The binder, a nanobody, covers two neighboring stretches of helix and loop on a CdiI immunity protein domain-containing protein from Kitasatospora. This surface mixes charged side chains with the rings of a proline, a histidine and a tryptophan.

Target sequence: MGWTAWDIPGWHDDPRLREFYKNAFHPELIDDIGVYRAEARAEDDHAARLRVSLDYLLERRPASVKEWWSLTRYSFRSEDELYAYLQELHDHFYGGRAEAPIAP

Starting nanobody: QVQLVESGGGLVQAGGSLRLSCAASRSTLSEYSVGWYRQAPGKQRELVADIFSKGRTAYADSVKGRFTIARDNAKNTAYLQMNSLKPEDTAVYYCNAIRFRSGVEELWGQGTQVTVSS

Predicted starting complex, target first:
């Protein structure tokens, strides 16, 4: 059985988390992904779940590029490219990266 | 209130072909990115083909070279041409359309069964 978005911590409990992953990475929106930084840094349960979910993805690297494309419609060339992008996004949301990452 | 209506499914022998259609009744499909998903019993739903509103297409490796997604904007319809069908293509096929205007506007069809016998 392959990976599915339903394995993401908080997926079932948080419709805004589902919307983030399904929509923010879509090819028509991904250049604007930086608008989600305020949401990611808010002091609420959604922001906490978003951080836990992104940490999970980076720690476990569970999605193949095919599974990621199925969820988001964005086609990365490799898992390394996908997870490098997600790491840069994490750095933008929570670390010292000033600018949102540019999707490859 | 019908969003998308799939048709063209059925029973076919391995090696055969089917063409699935996805018609929209109340939406202008050319403004949407359209995808075909499939789900076999006991398996997770997977995207097999998509076509962006601007015409770019992508395919899962498992169907590349055998399936073709297309749209006919004059008929407000998207198609999935499925050639060289294999038993592992057996699934319910769902049409999905999504557009980002005043928020997310997502439409789904009801699904159409494709069964490929060996």
């Amino acid at each position: 059985m392959g990976w599915t978005a339903w394995d993401i911590p908080g997926w079932h409990d948080d419709p805004r988390l589902r919307e983030f992953y399904k929509n923010a990475f879509h090819p028509e929106l991904i250049d604007d992904i930086g608008v989600y930084r305020a949401e990611a840094r808010a002091e609420d349960d959604h922001a906490a779940r978003l951080r836990v979910s992104l940490d999970y993805l980076l720690e476990r690297r569970p999605a193949s590029v095919k599974e990621w494309w199925s969820l988001t419609r964005y086609s990365f060339r490799s898992e390394d490219e996908l997870y490098a992008y997600l790491q840069e996004l994490h750095d933008h949301f929570y670390g010292g990266r000033a600018e949102a990452p540019i999707a490859p | 209130q019908v969003q998308l209506v799939e048709s063209g499914g059925g029973l076919v022998q391995a090696g055969g072909s089917l063409r699935l259609s996805c018609a929209a009744s109340r939406s202008t499909l050319s403004e949407y990115s359209v995808g075909w998903y499939r789900q076999a019993p006991g398996k997770q739903r997977e995207l097999v083909a998509d076509i962006f509103s601007k015409g770019r297409t992508a395919y899962a490796d498992s169907v590349k070279g055998r399936f073709t997604i297309a749209r006919d904007n004059a008929k407000n319809t998207a198609y999935l041409q499925m050639n060289s069908l294999k038993p592992e293509d057996t699934a319910v096929y769902y049409c999905n359309a999504i557009r980002f205007r005043s928020g997310v506007e997502e439409l789904w069809g009801q699904g159409t069964q494709v069964t490929v016998s060996s």

Residues are numbered sequentially along each chain, not by an antibody scheme. All structures and binding effects here are computed, not measured.

One target stretch runs from Lys22 to Leu29 and meets the nanobody's three binding loops, CDR1 to CDR3. The other, around Trp69, Ser70 and Arg73, lies against framework residues Tyr37 and Leu47 and parts of CDR2 and CDR3. Every swap is made in the nanobody, and each design is compared with the parent sequence, the best one up to that point.

## Design 1: position 58

Methionine goes in place of Ala58, a CDR2 residue resting against the target's Trp69. The modelled interaction gets stronger. Met58 keeps that contact and also reaches target Ser75, so its longer, flexible side chain probably covers surface that alanine leaves open. Target Arg73 also gains a salt bridge to binder Asp50 and a hydrogen bond to the Val34 backbone, while losing its bond to Tyr37. This design becomes the parent sequence.

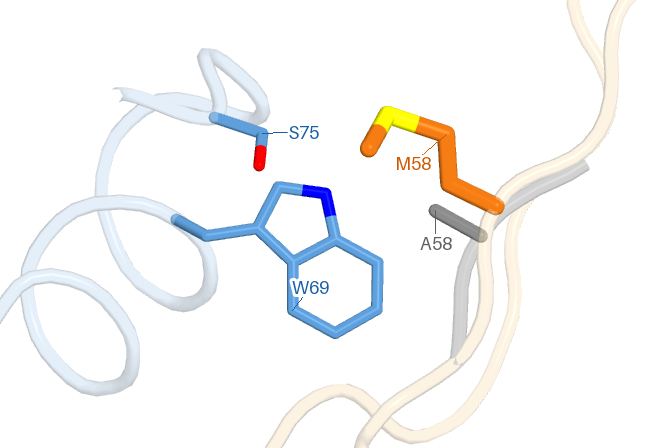
Methionine (orange) in place of Ala58 (gray), with the target's Trp69 and Ser75 (blue). In every panel, a dashed line is a polar contact in that particular model; some don't hold up in repeat predictions, and the text doesn't count them.

## Design 2: position 100

In CDR3, Phe100 lies against the target's Asn23, His26, Glu28 and Leu29. With glycine in its place, the predicted effect is strongly negative. Gly100 only grazes Glu28 and Leu29, and new binder contacts elsewhere, including two with target Lys66, do not compensate. The ring's broad packing surface is the likely loss.

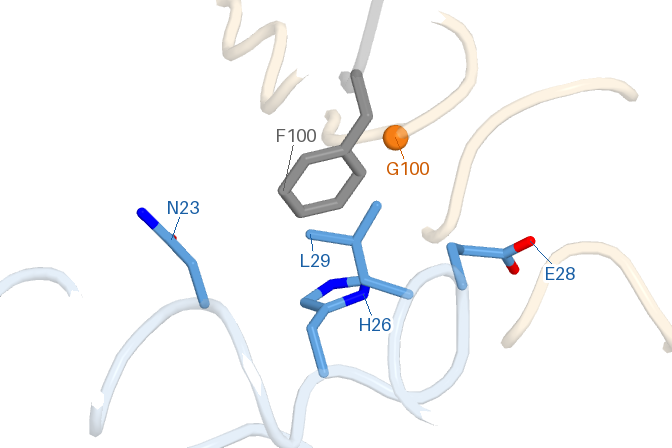
Glycine in place of Phe100, with target Asn23, His26, Glu28 and Leu29.

## Design 3: position 35

Gly35, in CDR1, just brushes the target's Arg73. Tryptophan in its place is computed to be highly unfavorable. No reliable bound arrangement emerges, perhaps because a side chain here crowds the space Arg73 occupies.

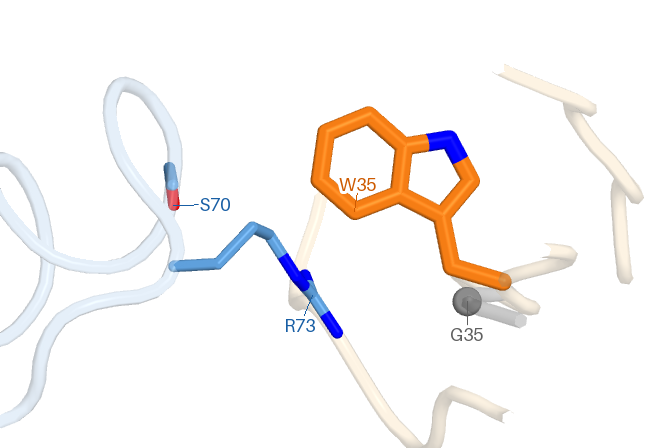
Tryptophan in place of Gly35, with target Ser70 and Arg73.

## Design 4: positions 35 and 52

This design puts asparagine in place of Gly35, beside target Arg73, and aspartate in place of Phe52, the CDR2 residue lying on target Pro27. The modelled interaction gets much weaker, and the nanobody's placement becomes uncertain. Asparagine may crowd Arg73, and aspartate offers proline little nonpolar surface; either could be responsible.

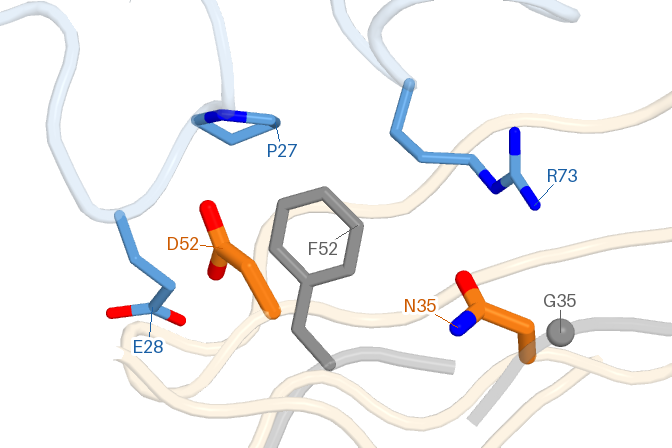
Asparagine in place of Gly35 and aspartate in place of Phe52, with target Pro27, Glu28 and Arg73.

## Design 5: position 106

Serine goes in place of Glu106, which forms a salt bridge from CDR3 to the target's Lys22. The predicted effect is sharply negative, with no dependable model of the complex. Short and neutral, serine cannot supply that charge pairing, which suggests the bridge helps anchor the loop.

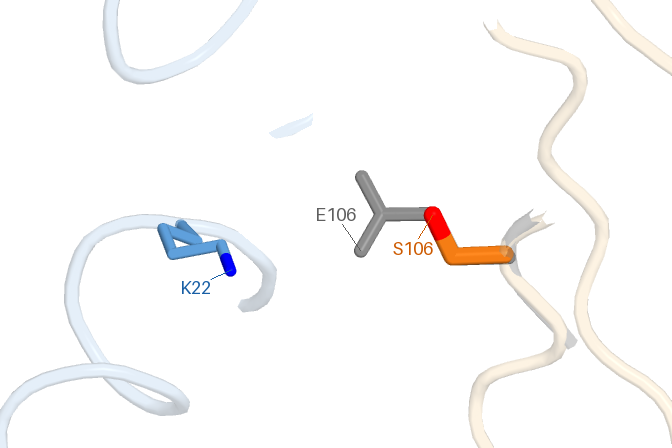
Serine in place of Glu106, overlaid on the earlier design's pose, with target Lys22.

## Design 6: position 50

Asp50, in CDR2, nestles against the target's Trp69 and Arg73, hydrogen-bonding to the first and forming a salt bridge with the second. Glutamate in its place is computed to be very unfavorable, leaving the binding geometry unresolved. The charge is unchanged, so the extra carbon probably pushes the carboxylate out of position.

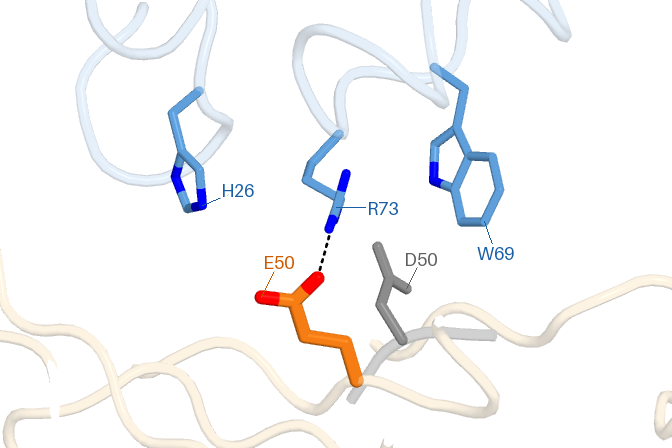
Glutamate in place of Asp50, with target His26, Trp69 and Arg73.

## Design 7: positions 53 and 96

Here asparagine goes in place of Ser53, a CDR2 residue at the fringe of target Glu28, and isoleucine in place of Asn96, which hydrogen-bonds from CDR3 to target Arg73. The modelled interaction gets far weaker, and no trustworthy pose results. Isoleucine's side chain cannot make that hydrogen bond, a plausible cause, though the pairing prevents assigning blame.

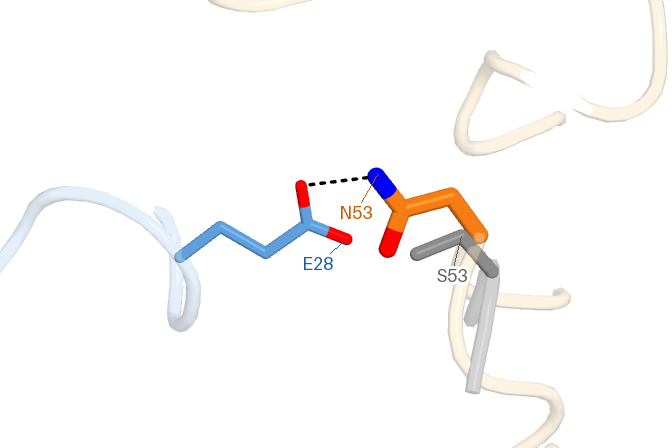
Asparagine in place of Ser53, with target Glu28.

## Design 8: positions 52 and 53

Leucine in place of Phe52, which sits on target Pro27, is combined with asparagine in place of Ser53, which hardly reaches target Glu28. The predicted effect is positive. Leu52 still contacts Pro27, and Asn53 now hydrogen-bonds to Glu28. Target Arg73 regains its bond to binder Tyr37 but loses the Val34 bond and the Asp50 salt bridge.

Asparagine's longer reach may help, as may leucine's fit, but their contributions are not separated. Asn53 is tolerated here, which shifts suspicion in design 7 toward Ile96. Both swaps join Met58 in the parent sequence.

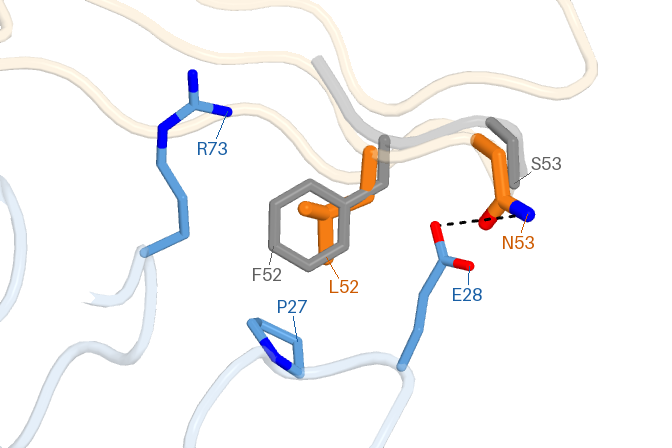
Leucine in place of Phe52 and asparagine in place of Ser53, with target Pro27, Glu28 and Arg73.

## Design 9: positions 52 and 58

Phenylalanine goes in place of Leu52, on target Pro27, and glutamate in place of Met58, which spans target Trp69 and Ser75. Together they are computed to be strongly unfavorable. Phe52 holds Pro27 and Glu58 holds Trp69, but the Ser75 contact disappears, while binder Asp50 recovers its salt bridge. A charge may suit this packing site poorly, although the change at 52 could also contribute.

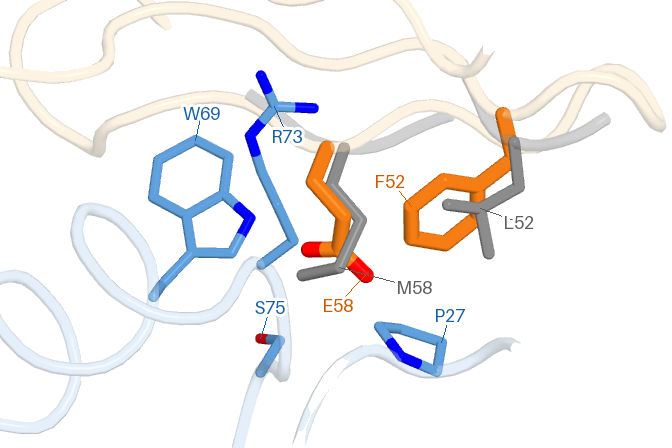
Phenylalanine in place of Leu52 and glutamate in place of Met58, with target Pro27, Trp69, Arg73 and Ser75.

## Design 10: position 52

With glycine in place of Leu52, the partner of target Pro27, the modelled interaction gets much weaker. The complex has no well-supported arrangement. Removing the side chain presumably uncovers the proline and may also loosen CDR2.

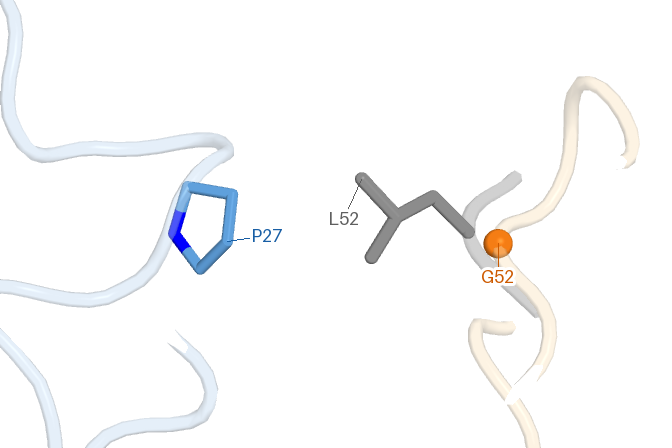
Glycine in place of Leu52, with target Pro27.

## Design 11: position 35

This design has valine in place of Gly35, which lightly touches target Arg73. The predicted effect is heavily negative, and the docking is unreliable. Valine is far smaller than tryptophan, so there seems to be very little room here.

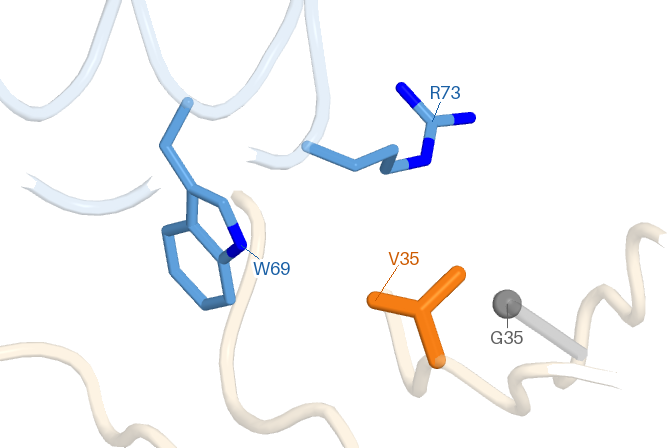
Valine in place of Gly35, with target Trp69 and Arg73.

## Design 12: position 50

Histidine goes in place of Asp50, which in this parent sequence hydrogen-bonds to target Trp69 and lies against both it and Arg73. The swap is computed to be highly unfavorable, with no convincing bound structure. Histidine can form hydrogen bonds, but its ring is bulkier and lacks the negative charge that probably suits the neighboring arginine.

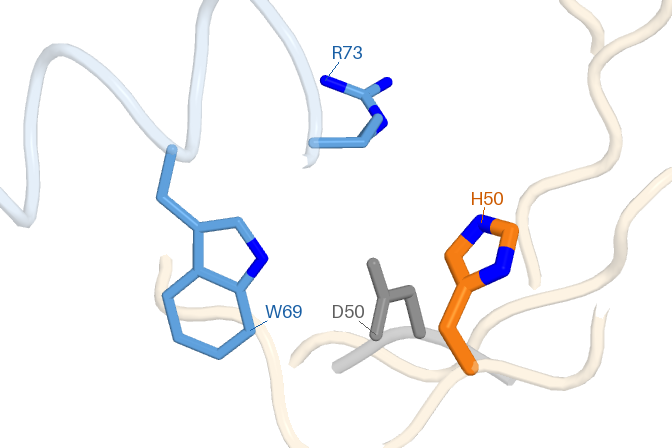
Histidine in place of Asp50, with target Trp69 and Arg73.

## Design 13: position 100

Tyrosine in place of Phe100 adds a hydroxyl to the ring that meets target Asn23, His26, Glu28 and Leu29. The modelled interaction gets weaker, though less so than with glycine earlier. Tyr100 keeps the other contacts but loses Glu28. Accommodating the hydroxyl may shift the ring, with no new hydrogen bond to the target in return.

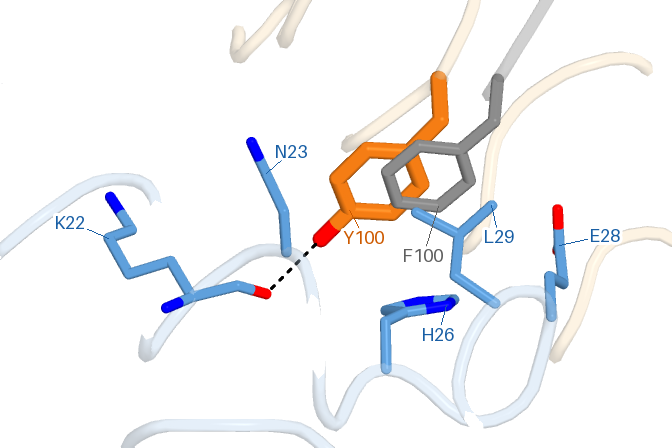
Tyrosine in place of Phe100, with target Lys22, Asn23, His26, Glu28 and Leu29.

## Design 14: positions 52 and 106

Valine goes in place of Leu52, against target Pro27, and lysine in place of Glu106, the salt-bridge partner of target Lys22. The predicted effect is severely negative, and the model cannot place the nanobody with confidence. Lysine facing lysine should repel, consistent with the need for an acid suggested by design 5. Valine's shorter reach may add to the loss.

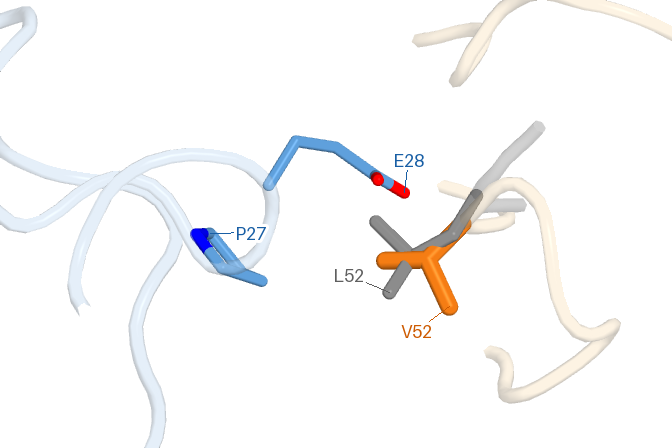
Valine in place of Leu52, with target Pro27 and Glu28.

## Design 15: position 50

Asp50 tucks against target Trp69 and Arg73, with a hydrogen bond to Trp69. Tryptophan in its place makes the modelled interaction far weaker, and no credible pose is found. A large neutral ring probably cannot fit a site that does not even accommodate glutamate.

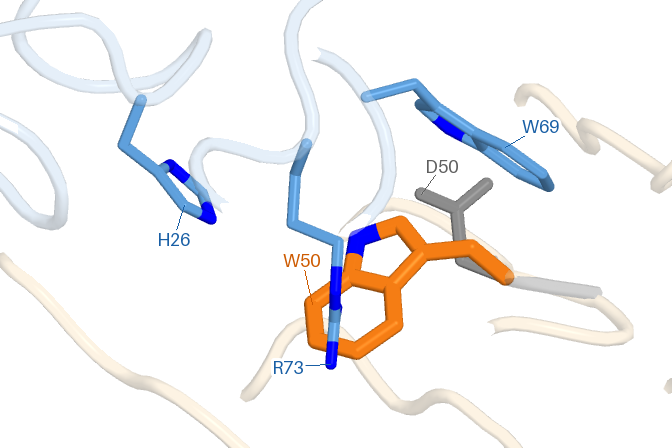
Tryptophan in place of Asp50, overlaid on the earlier design's pose, with target His26, Trp69 and Arg73.

## Design 16: position 35

Isoleucine in place of Gly35, at the edge of target Arg73, is computed to be very unfavorable. The bound orientation is again uncertain. Every side chain tried here accompanies a large loss, which points to a lack of space or a backbone shape that needs glycine.

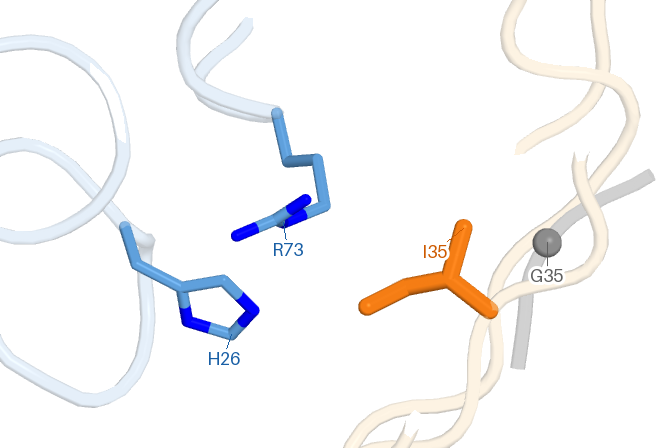
Isoleucine in place of Gly35, with target His26 and Arg73.

## Design 17: position 33

Ser33, in CDR1, hydrogen-bonds to the target's Glu28. With glutamate in its place, the predicted effect is strongly negative and the complex is poorly defined. The swap likely trades a small hydrogen-bond donor for repulsion between two acids.

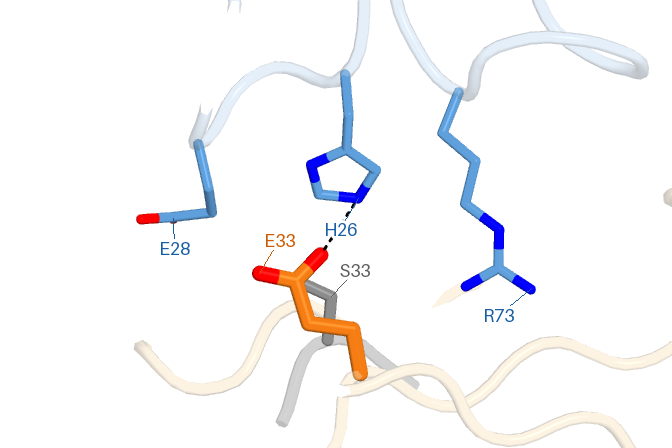
Glutamate in place of Ser33, with target His26, Glu28 and Arg73.

## Design 18: positions 52 and 58

Phenylalanine goes in place of Leu52, on target Pro27, and alanine in place of Met58, on target Trp69 and Ser75. The modelled interaction gets much weaker. The Pro27 and Trp69 contacts survive, but the one with Ser75 is lost, a small change that does not fully explain the drop. Only Asn53 distinguishes this design from the start, so that swap alone apparently cannot account for the parent sequence's gains.

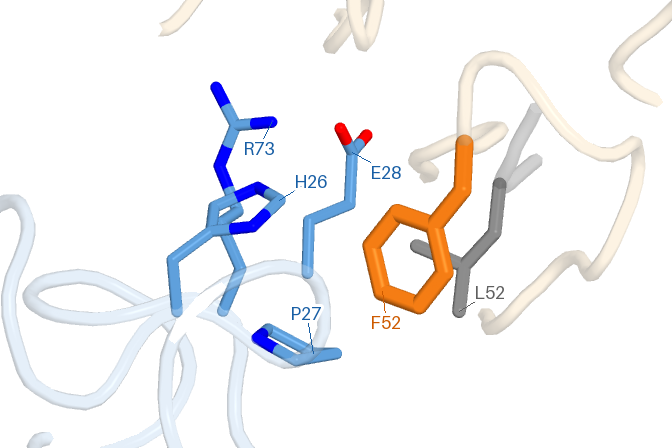
Phenylalanine in place of Leu52, with target His26, Pro27, Glu28 and Arg73.

## Design 19: positions 50 and 59

Lysine goes in place of Asp50, beside target Trp69 and Arg73, and leucine in place of Tyr59, a CDR2 residue that skims Trp69. The pair is computed to be highly unfavorable. The nanobody adopts a different pose, with Lys50 forming a salt bridge to target Asp55 and Leu59 making no consistent target contact. A long, positive side chain next to Arg73 may disrupt the original fit, though leucine's share is unknown.

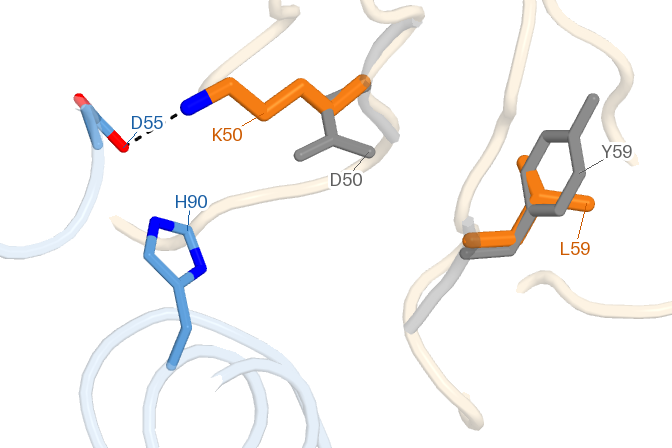
Lysine in place of Asp50 and leucine in place of Tyr59, with the old binder overlaid on the new pose and target Asp55 and His90 drawn.

## What this target asks of a binder

The best sequence overall is design 8, carrying Leu52, Asn53 and Met58. Its modelled interaction is much stronger than that of the starting nanobody, and its interface is predicted with confidence.

Final nanobody: QVQLVESGGGLVQAGGSLRLSCAASRSTLSEYSVGWYRQAPGKQRELVADILNKGRTMYADSVKGRFTIARDNAKNTAYLQMNSLKPEDTAVYYCNAIRFRSGVEELWGQGTQVTVSS

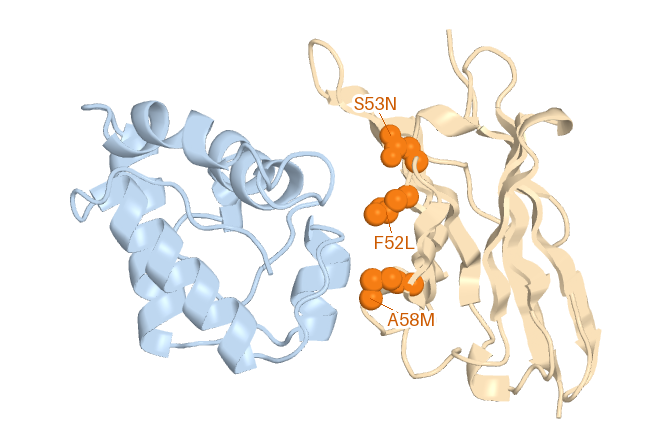
The final complex, with the target in pale blue, the binder in pale orange and the side chains that differ from the start as orange spheres.

Around the target's Trp69 and Arg73, the predictions favor a close fit: glycine at binder position 35, a short acid at 50 and probably a hydrogen-bonding amide at 96. Methionine at 58 extends the packing to target Ser75. Framework Tyr37 and Leu47 also contact this patch, and Glu46 pairs with target Lys66 in the final model, but none of these three is tested by a swap.

Along the other target stretch, the predictions favor phenylalanine at binder position 100, a nonpolar side chain such as leucine at 52 to cover Pro27, and an acid at 106 opposite Lys22. Target Glu28 is met by neutral hydrogen-bond donors, the binder's Ser33 and Asn53.

The predictions argue against adding a side chain at 35, enlarging Asp50, stripping the side chain from 52 or 100, adding a hydroxyl to Phe100, and placing like charges opposite the target's Lys22, Glu28 or Arg73.